# Mutating a minibinder against an organic solvent tolerance-like protein

The target was an organic solvent tolerance-like N-terminal domain-containing protein from Pseudomonadota, possibly a single domain of it. Its binding site lay mostly on β-strands, where glycines sat among aromatic, polar and positively charged side chains.

Target sequence: MQSIAKRGFFFGLIGLCLFANAQSVCQKKSGEMICGPGEVDTMGASGVFKATETQFKKRLVVKGQAIMTNCRVNEMKVFGQALLSESYILGKTNIHGHLDAINTQFKKSVAVQSDQLRARGSSFTDLVISTTKASSLVELLDNTVVTGDIVFRGQPGTVLLSGGSRVTGKIINGKQQ

Starting binder, a helical design of 73 residues: DEKADEIYYRLAMDGDEFAFVMKDASDVVENSKDYKEIKKGLRKIKKKYETSPYGDKIKDRVDEAIKFIDKNE

The predicted pose of the binder on its target:
């Protein structure tokens, strides 16, 4: 049985593997990187990066625009724009540019170097905002929760809360409106 | 590399149009051996987009990145 199952099973497994083709979870198409469904440990991309139903088990770095839906990410760094929906970021997040989050959970600290951040239906622990511009705006909408502190480094900031959103910790070097 | 990140930070902007600039910048930084080659590549990026609707914004960001390089080379 073991040898027969091994032969037939290898053919079936090989066929399934060839059909699933563990083909690159991420593929380059027309100057964009498109991932998912599936999982990968580490990914780096530049330009437009799109992912759906993908797990990045260690680290994701995007230089450009990241558009992600229903993803799980350990550590994430984006130079440009991050548009996240229905996702879970388990490690640290560092965004140099714009962060827009919808129904997304950040389990570790989030650092954003920008004058704006928008989140809807999302959750954060500690949030650190820094900018070279005169001020920053953090918009927390639709039951967004920050369980830690919001810290504005350098220039002062404003936190806009609506739709039942709340900050459990302190707002440092900033004001709630 | 922390220096590369500082270059990317100065180039990073909102908007779909800048994703192509960031791709070109990543190629320049990763394929260049020193700051002189990076500056040369960044100037080519400035020229590549000079007639685009976004050319002035790209020029400004490239110039800021080159200024950072000049201060740190």
């Amino acid at each position: 049985m073991q040898s027969i199952a091994k032969r037939g099973f290898f053919f079936g497994l090989i066929g399934l593997c060839l059909f699933a083709n563990a083909q690159s979870v991420c593929q380059k198409k027309s100057g964009e990187m498109i991932c998912g469904p599936g999982e990968v440990d580490t990914m780096g991309a530049s330009g437009v990066f799109k992912a759906t139903e993908t797990q990045f088990k260690k680290r994701l770095v995007v230089k450009g625009q990241a558009i992600m839906t229903n993803c799980r990410v350990n550590e994430m760094k984006v130079f440009g724009q991050a548009l996240l929906s229905e996702s879970y970021i388990l490690g640290k997040t560092n965004i140099h540019g714009h962060l827009d989050a919808i129904n997304t959970q950040f389990k570790k600290s989030v650092a954003v170097q920008s004058d704006q951040l928008r989140a809807r239906g999302s959750s954060f622990t500690d949030l650190v905002i820094s900018t070279t511009k005169a001020s920053s705006l953090v918009e927390l909408l639709d039951n967004t929760v920050v369980t830690g502190d919001i810290v504005f480094r350098g220039q002062p900031g404003t936190v806009l809360l609506s739709g039942g959103s709340r900050v459990t910790g302190k707002i440092i070097n900033g004001k709630q409106q | 590399d922390e220096k590369a990140d500082e270059i990317y930070y100065r180039l990073a902007m909102d908007g779909d149009e800048f994703a192509f600039v960031m791709k070109d910048a990543s190629d320049v930084v990763e394929n260049s051996k020193d700051y002189k080659e990076i500056k040369k590549g960044l100037r080519k990026i400035k020229k590549k987009y000079e007639t685009s609707p976004y050319g002035d914004k790209i020029k400004d960001r490239v110039d800021e990145a080159i200024k950072f390089i000049d201060k740190n080379e």

All structures and outcomes here came from computation, not from laboratory measurement. Each mutant was made from, and compared with, the running best, initially the starting binder.

## D5W and K23Q

Binder D5, in helix 1, formed a salt bridge with target K77 and touched F79. Binder K23, in helix 2, lay against target S46 and G47, near the like-charged K28. Together, D5W and K23Q made the binder less sticky in the prediction. No reliable pose emerged; losing the salt bridge may have contributed.

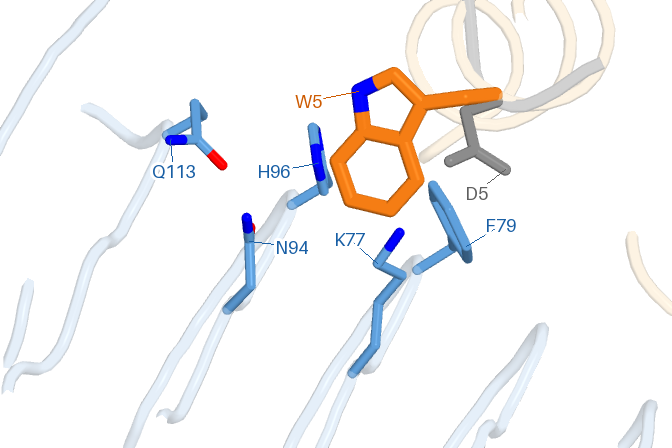
D5W overlaid on the earlier pose, with the old side chain gray, the new one orange and target residues, including K77 and F79, blue. Throughout, dashed lines are the polar contacts of just the one model drawn; a bond that most other predictions lack is treated as absent in the text.

## D14P

Binder D14, in the loop after helix 1, rested on target H98 and hydrogen-bonded to its backbone and to Q116. Computationally, the D14P mutant bound more favorably than the running best and was carried forward. Proline kept the H98 contact without either hydrogen bond. Its ring may have stiffened the loop in a shape that suited the target.

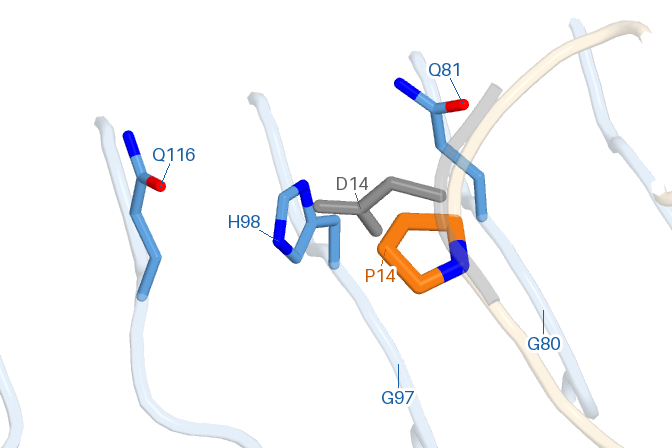
D14P beside target Q81, H98 and Q116.

## D5M and Y8F

D5M removed the charge paired with target K77, while Y8F took the hydroxyl from a helix 1 tyrosine lying against target K63 and F79. The mutant was predicted to bind far less tightly than the running best. It could not be placed reliably, and either polar group might have mattered.

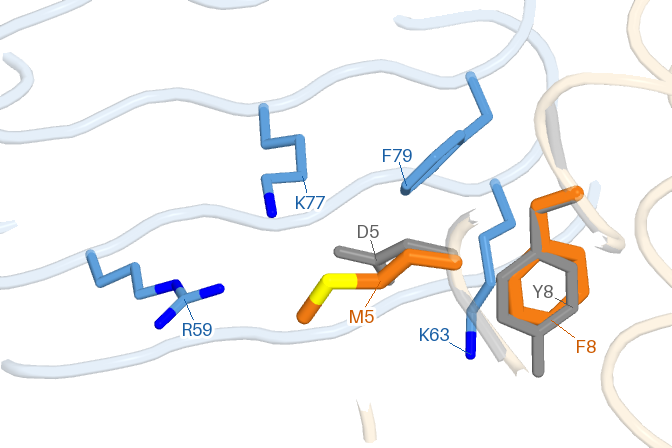
D5M and Y8F overlaid on the earlier pose, near target K63, K77 and F79.

## A19T and K23Y

In helix 2, binder A19 touched target G47, and binder K23 touched target S46 and G47. The computed result for A19T with K23Y was a large loss in binding, with no dependable pose. Glycine lets a helix approach closely, so bulkier side chains may not have fitted.

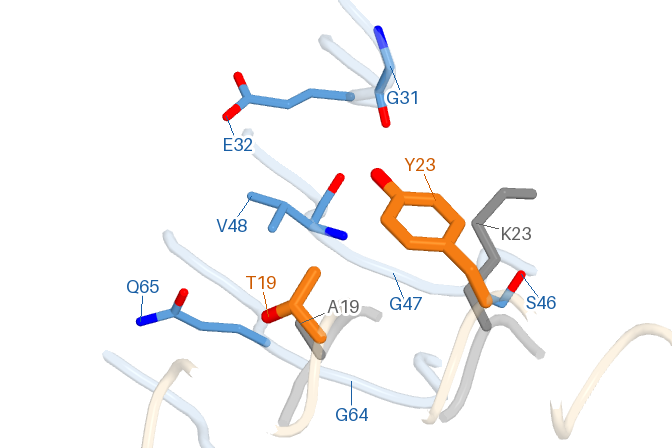
A19T and K23Y overlaid on the earlier pose, near target S46, G47 and V48.

## S26Y

Binder S26, in helix 2, leaned on target K63 and hydrogen-bonded to it. Modelling marked S26Y as a much worse binder. Its placement was uncertain, but a large ring plausibly could not reproduce serine's short-range bond.

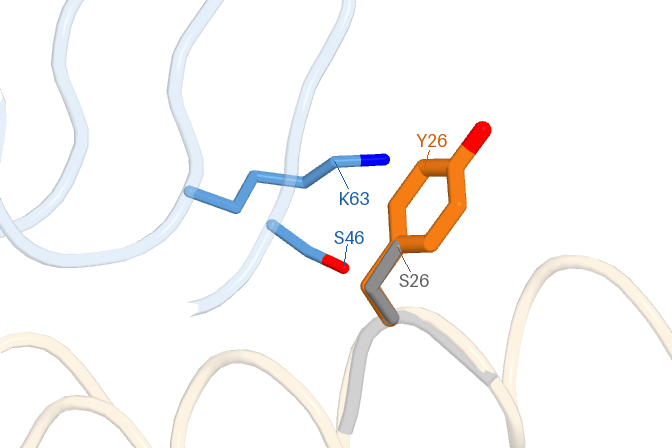
S26Y overlaid on the earlier pose, near target S46 and K63.

## Y8F and A12N

Binder Y8 contacted target K63 and F79, while A12, in the binder's loop, sat against target F79 and H96. Y8F with A12N left the binder far less sticky in the prediction. No convincing pose appeared. Polar asparagine may have suited the aromatic patch poorly, though the missing hydroxyl could also have counted.

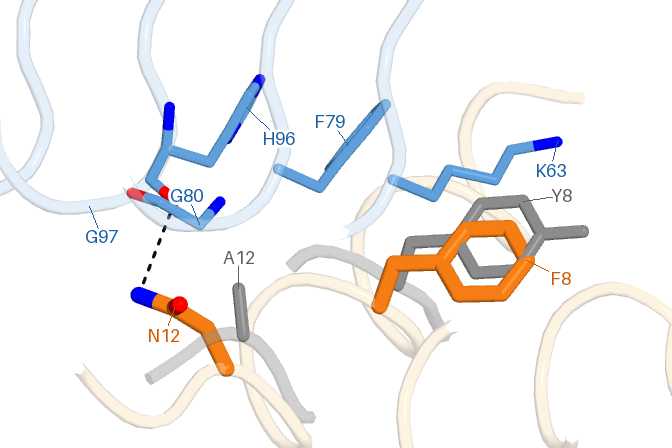
Y8F and A12N with target K63, F79 and H96.

## A12S and S26W

A12S added a hydroxyl beside target F79 and H96, and S26W replaced the serine bonded to target K63. In the calculation, this mutant bound much less favorably than the running best and lacked a trustworthy pose. As with S26Y, aromatic bulk at binder position 26 was a likely cause.

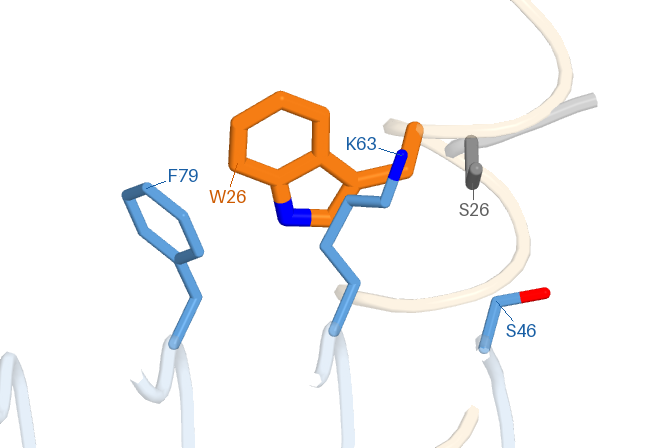
S26W overlaid on the earlier pose, near target S46, K63 and F79.

## Y9A and K46E

Binder Y9, in helix 1, touched target H96, whereas binder K46, in helix 3, had no lasting target contact. The Y9A and K46E mutant was predicted to bind more tightly and became the running best. Alanine met both target F79 and H96, perhaps because a smaller side chain let the helix settle closer. Binder E46 made no steady contact, but its charge might have complemented the lysine-rich site, so the credit could not be divided.

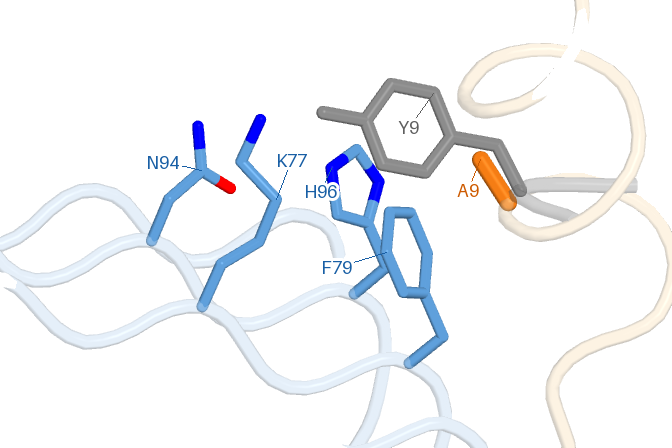
Y9A beside target F79 and H96.

## D60E

Binder D60, in helix 4, had no stable partner on the target. For D60E, the computed result was roughly parity in binding. The longer side chain formed a salt bridge with target K133, yet the mutation was not kept. Such bridges often add little, since water already solvates both charges well.

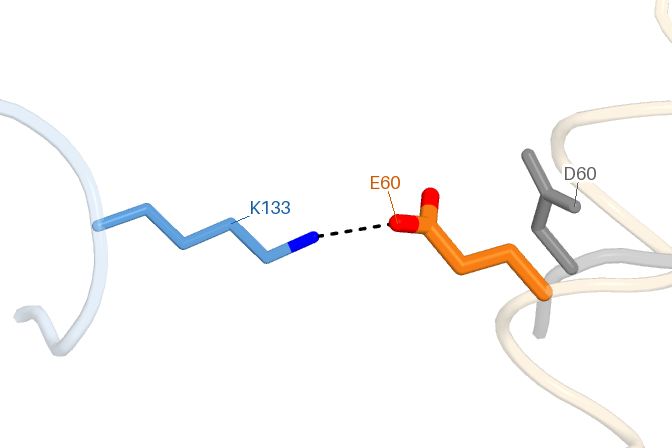
D60E with target K133.

## A19P and K23L

Binder A19 now rested on target G47 and G64, and binder K23 still met target S46 and G47, near K28. Modelling marked A19P with K23L as a worse binder. Proline touched target G47, V48 and Q65, and leucine only S46. Binder S26 gained a hydrogen bond to target S46, but binder A12 and P14 lost target H96 and H98, respectively. A shift that loosened the loop may have outweighed any relief of charge repulsion.

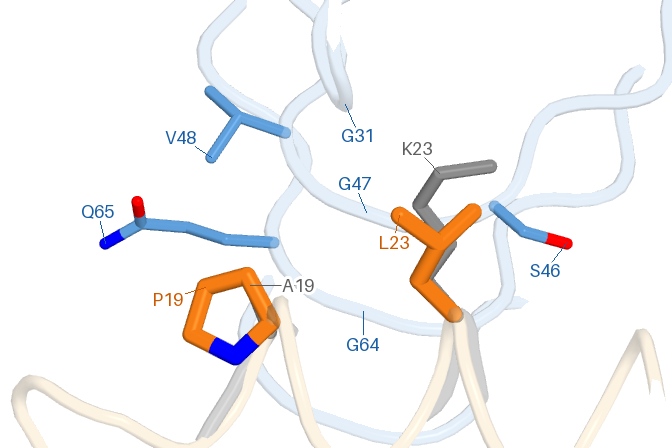
A19P and K23L with target S46, G47, V48 and Q65.

## Y8E and M13I

Binder Y8 lay against target K63 and F79, while M13, in the binder's loop, only grazed target G80. Y8E with M13I rendered the modelled binder far less sticky. No reliable pose was found. Glutamate could in principle pair with lysine, but probably could not replace the ring's broad packing surface.

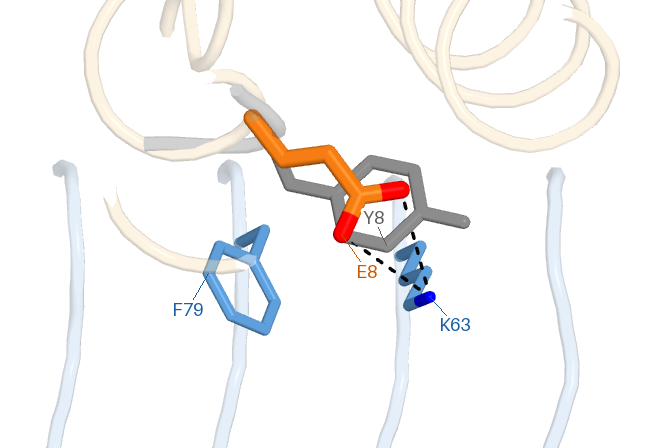
Y8E beside target K63 and F79.

## A9V and P14K

Binder A9 touched target F79 and H96, and binder P14 touched target Q81 and H98. Computationally, the mutant carrying A9V and P14K bound far less favorably than the running best. Valine kept both partners, and lysine met target H98 and hydrogen-bonded to Q116, while binder A12 lost target H96. Extra bulk, a looser loop or added positive charge could each have been responsible.

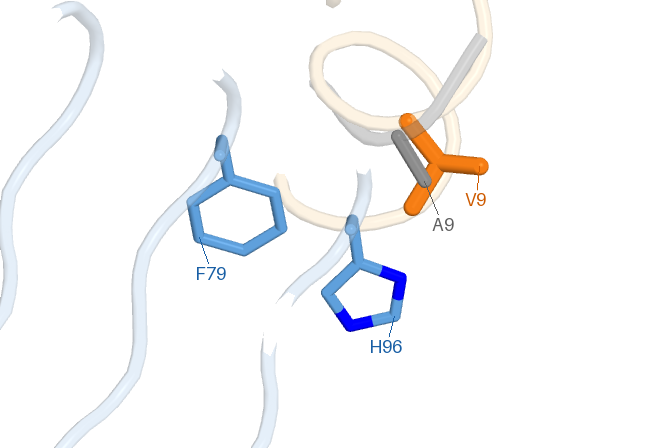
A9V beside target F79 and H96.

## A9R and P14E

A9R and P14E put charges where alanine had met target F79 and H96 and proline had met target Q81 and H98. The mutant was predicted to bind much less tightly. Arginine retained only target H96, and glutamate only H98. Compact side chains again seemed better suited to this pair of positions.

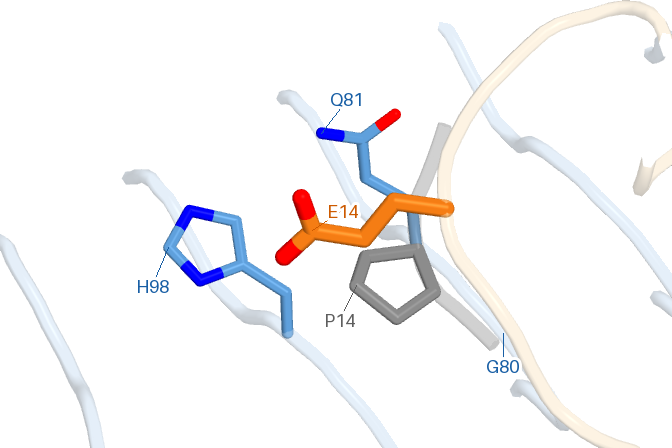
P14E beside target G80, Q81 and H98.

## D16S and F20Y

In helix 2, binder D16 hydrogen-bonded to target Q65, while binder F20 made no persistent target contact. The computed result for D16S with F20Y was a gain in binding, and both were carried forward. Serine merely brushed target V48 and Q65, tyrosine brushed target E32 and V48, and binder A12 lost target H96. These contacts did not explain the gain.

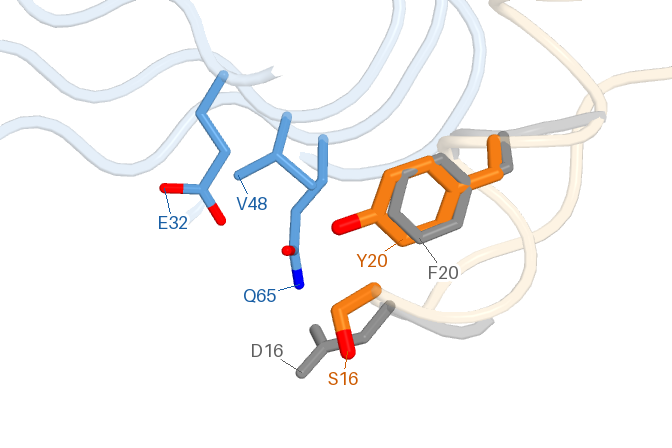
D16S and F20Y with target E32, V48 and Q65.

## S16L and A19Y

Binder S16 lightly touched target V48 and Q65, and binder A19 nestled against target G47, V48 and G64. Modelling marked S16L with A19Y as a far worse binder. Leucine grazed target Q65 and Q81, and tyrosine added target Q65 to alanine's partners. However, target Q81 lost its contact with binder P14 and its hydrogen bond to the backbone of binder G15, suggesting that the added bulk displaced the loop.

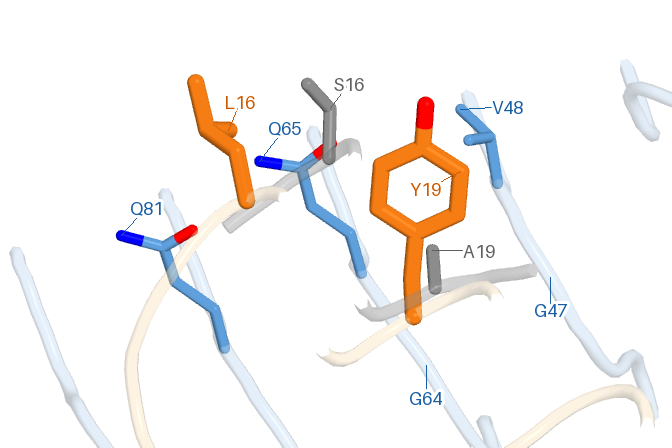
S16L and A19Y with target G47, V48, G64, Q65 and Q81.

## Y8F and A9Y

Binder Y8 rested on target K63 and F79, and binder A9 on target F79 and H96. Y8F with A9Y made the binder much less sticky in the prediction. Phenylalanine kept its partners, but the restored tyrosine traded target F79 for Q113, and binder S26 and E30 both lost their hold on target K63. Bulk at binder position 9 may have tilted the interface, although Y8F was never tested alone.

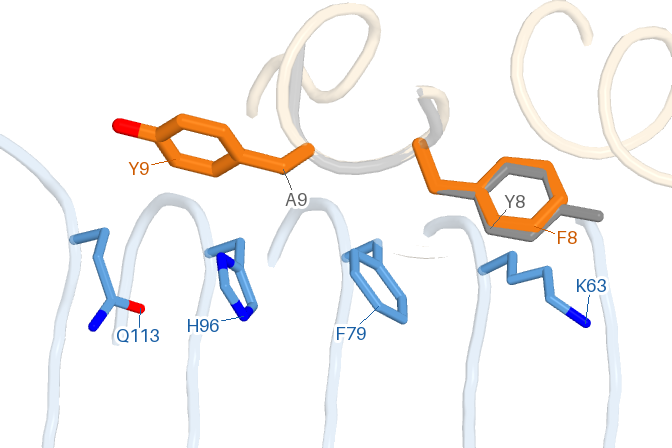
Y8F and A9Y with target K63, F79, H96 and Q113.

## What the target wanted from a binder

The best design combined Y9A, D14P, D16S, F20Y and K46E. It was predicted to bind far better than the starting binder, with a confidently modelled interface.

Final sequence: DEKADEIYARLAMPGSEFAYVMKDASDVVENSKDYKEIKKGLRKIEKKYETSPYGDKIKDRVDEAIKFIDKNE

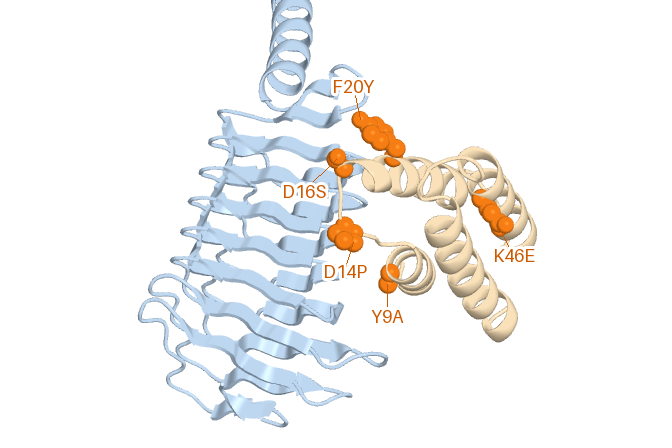
The final complex, with the target pale blue, the binder pale orange and the mutated side chains as orange spheres.

The predictions favored covering target F79 with binder D5, Y8, A9 and A12: an acid that also paired with target K77, a tyrosine and two small side chains. Target K63 was held by binder Y8 and M22 through packing, by S26 through a hydrogen bond and by E30 through a salt bridge. In the binder's loop, the predictions favored proline at position 14 against target Q81 and H98, with the backbone of binder G15 bonded to target Q81. Alanine at binder position 19 suited the flat patch around target G47 and G64.

The predictions disfavored mutants that enlarged binder positions 9, 12, 19 or 26, or replaced binder D5, Y8 or K23, though among these only S26Y was tested alone. New contacts did not guarantee a gain: the models favored a close fit that kept helix 1, the loop and helix 2 seated together.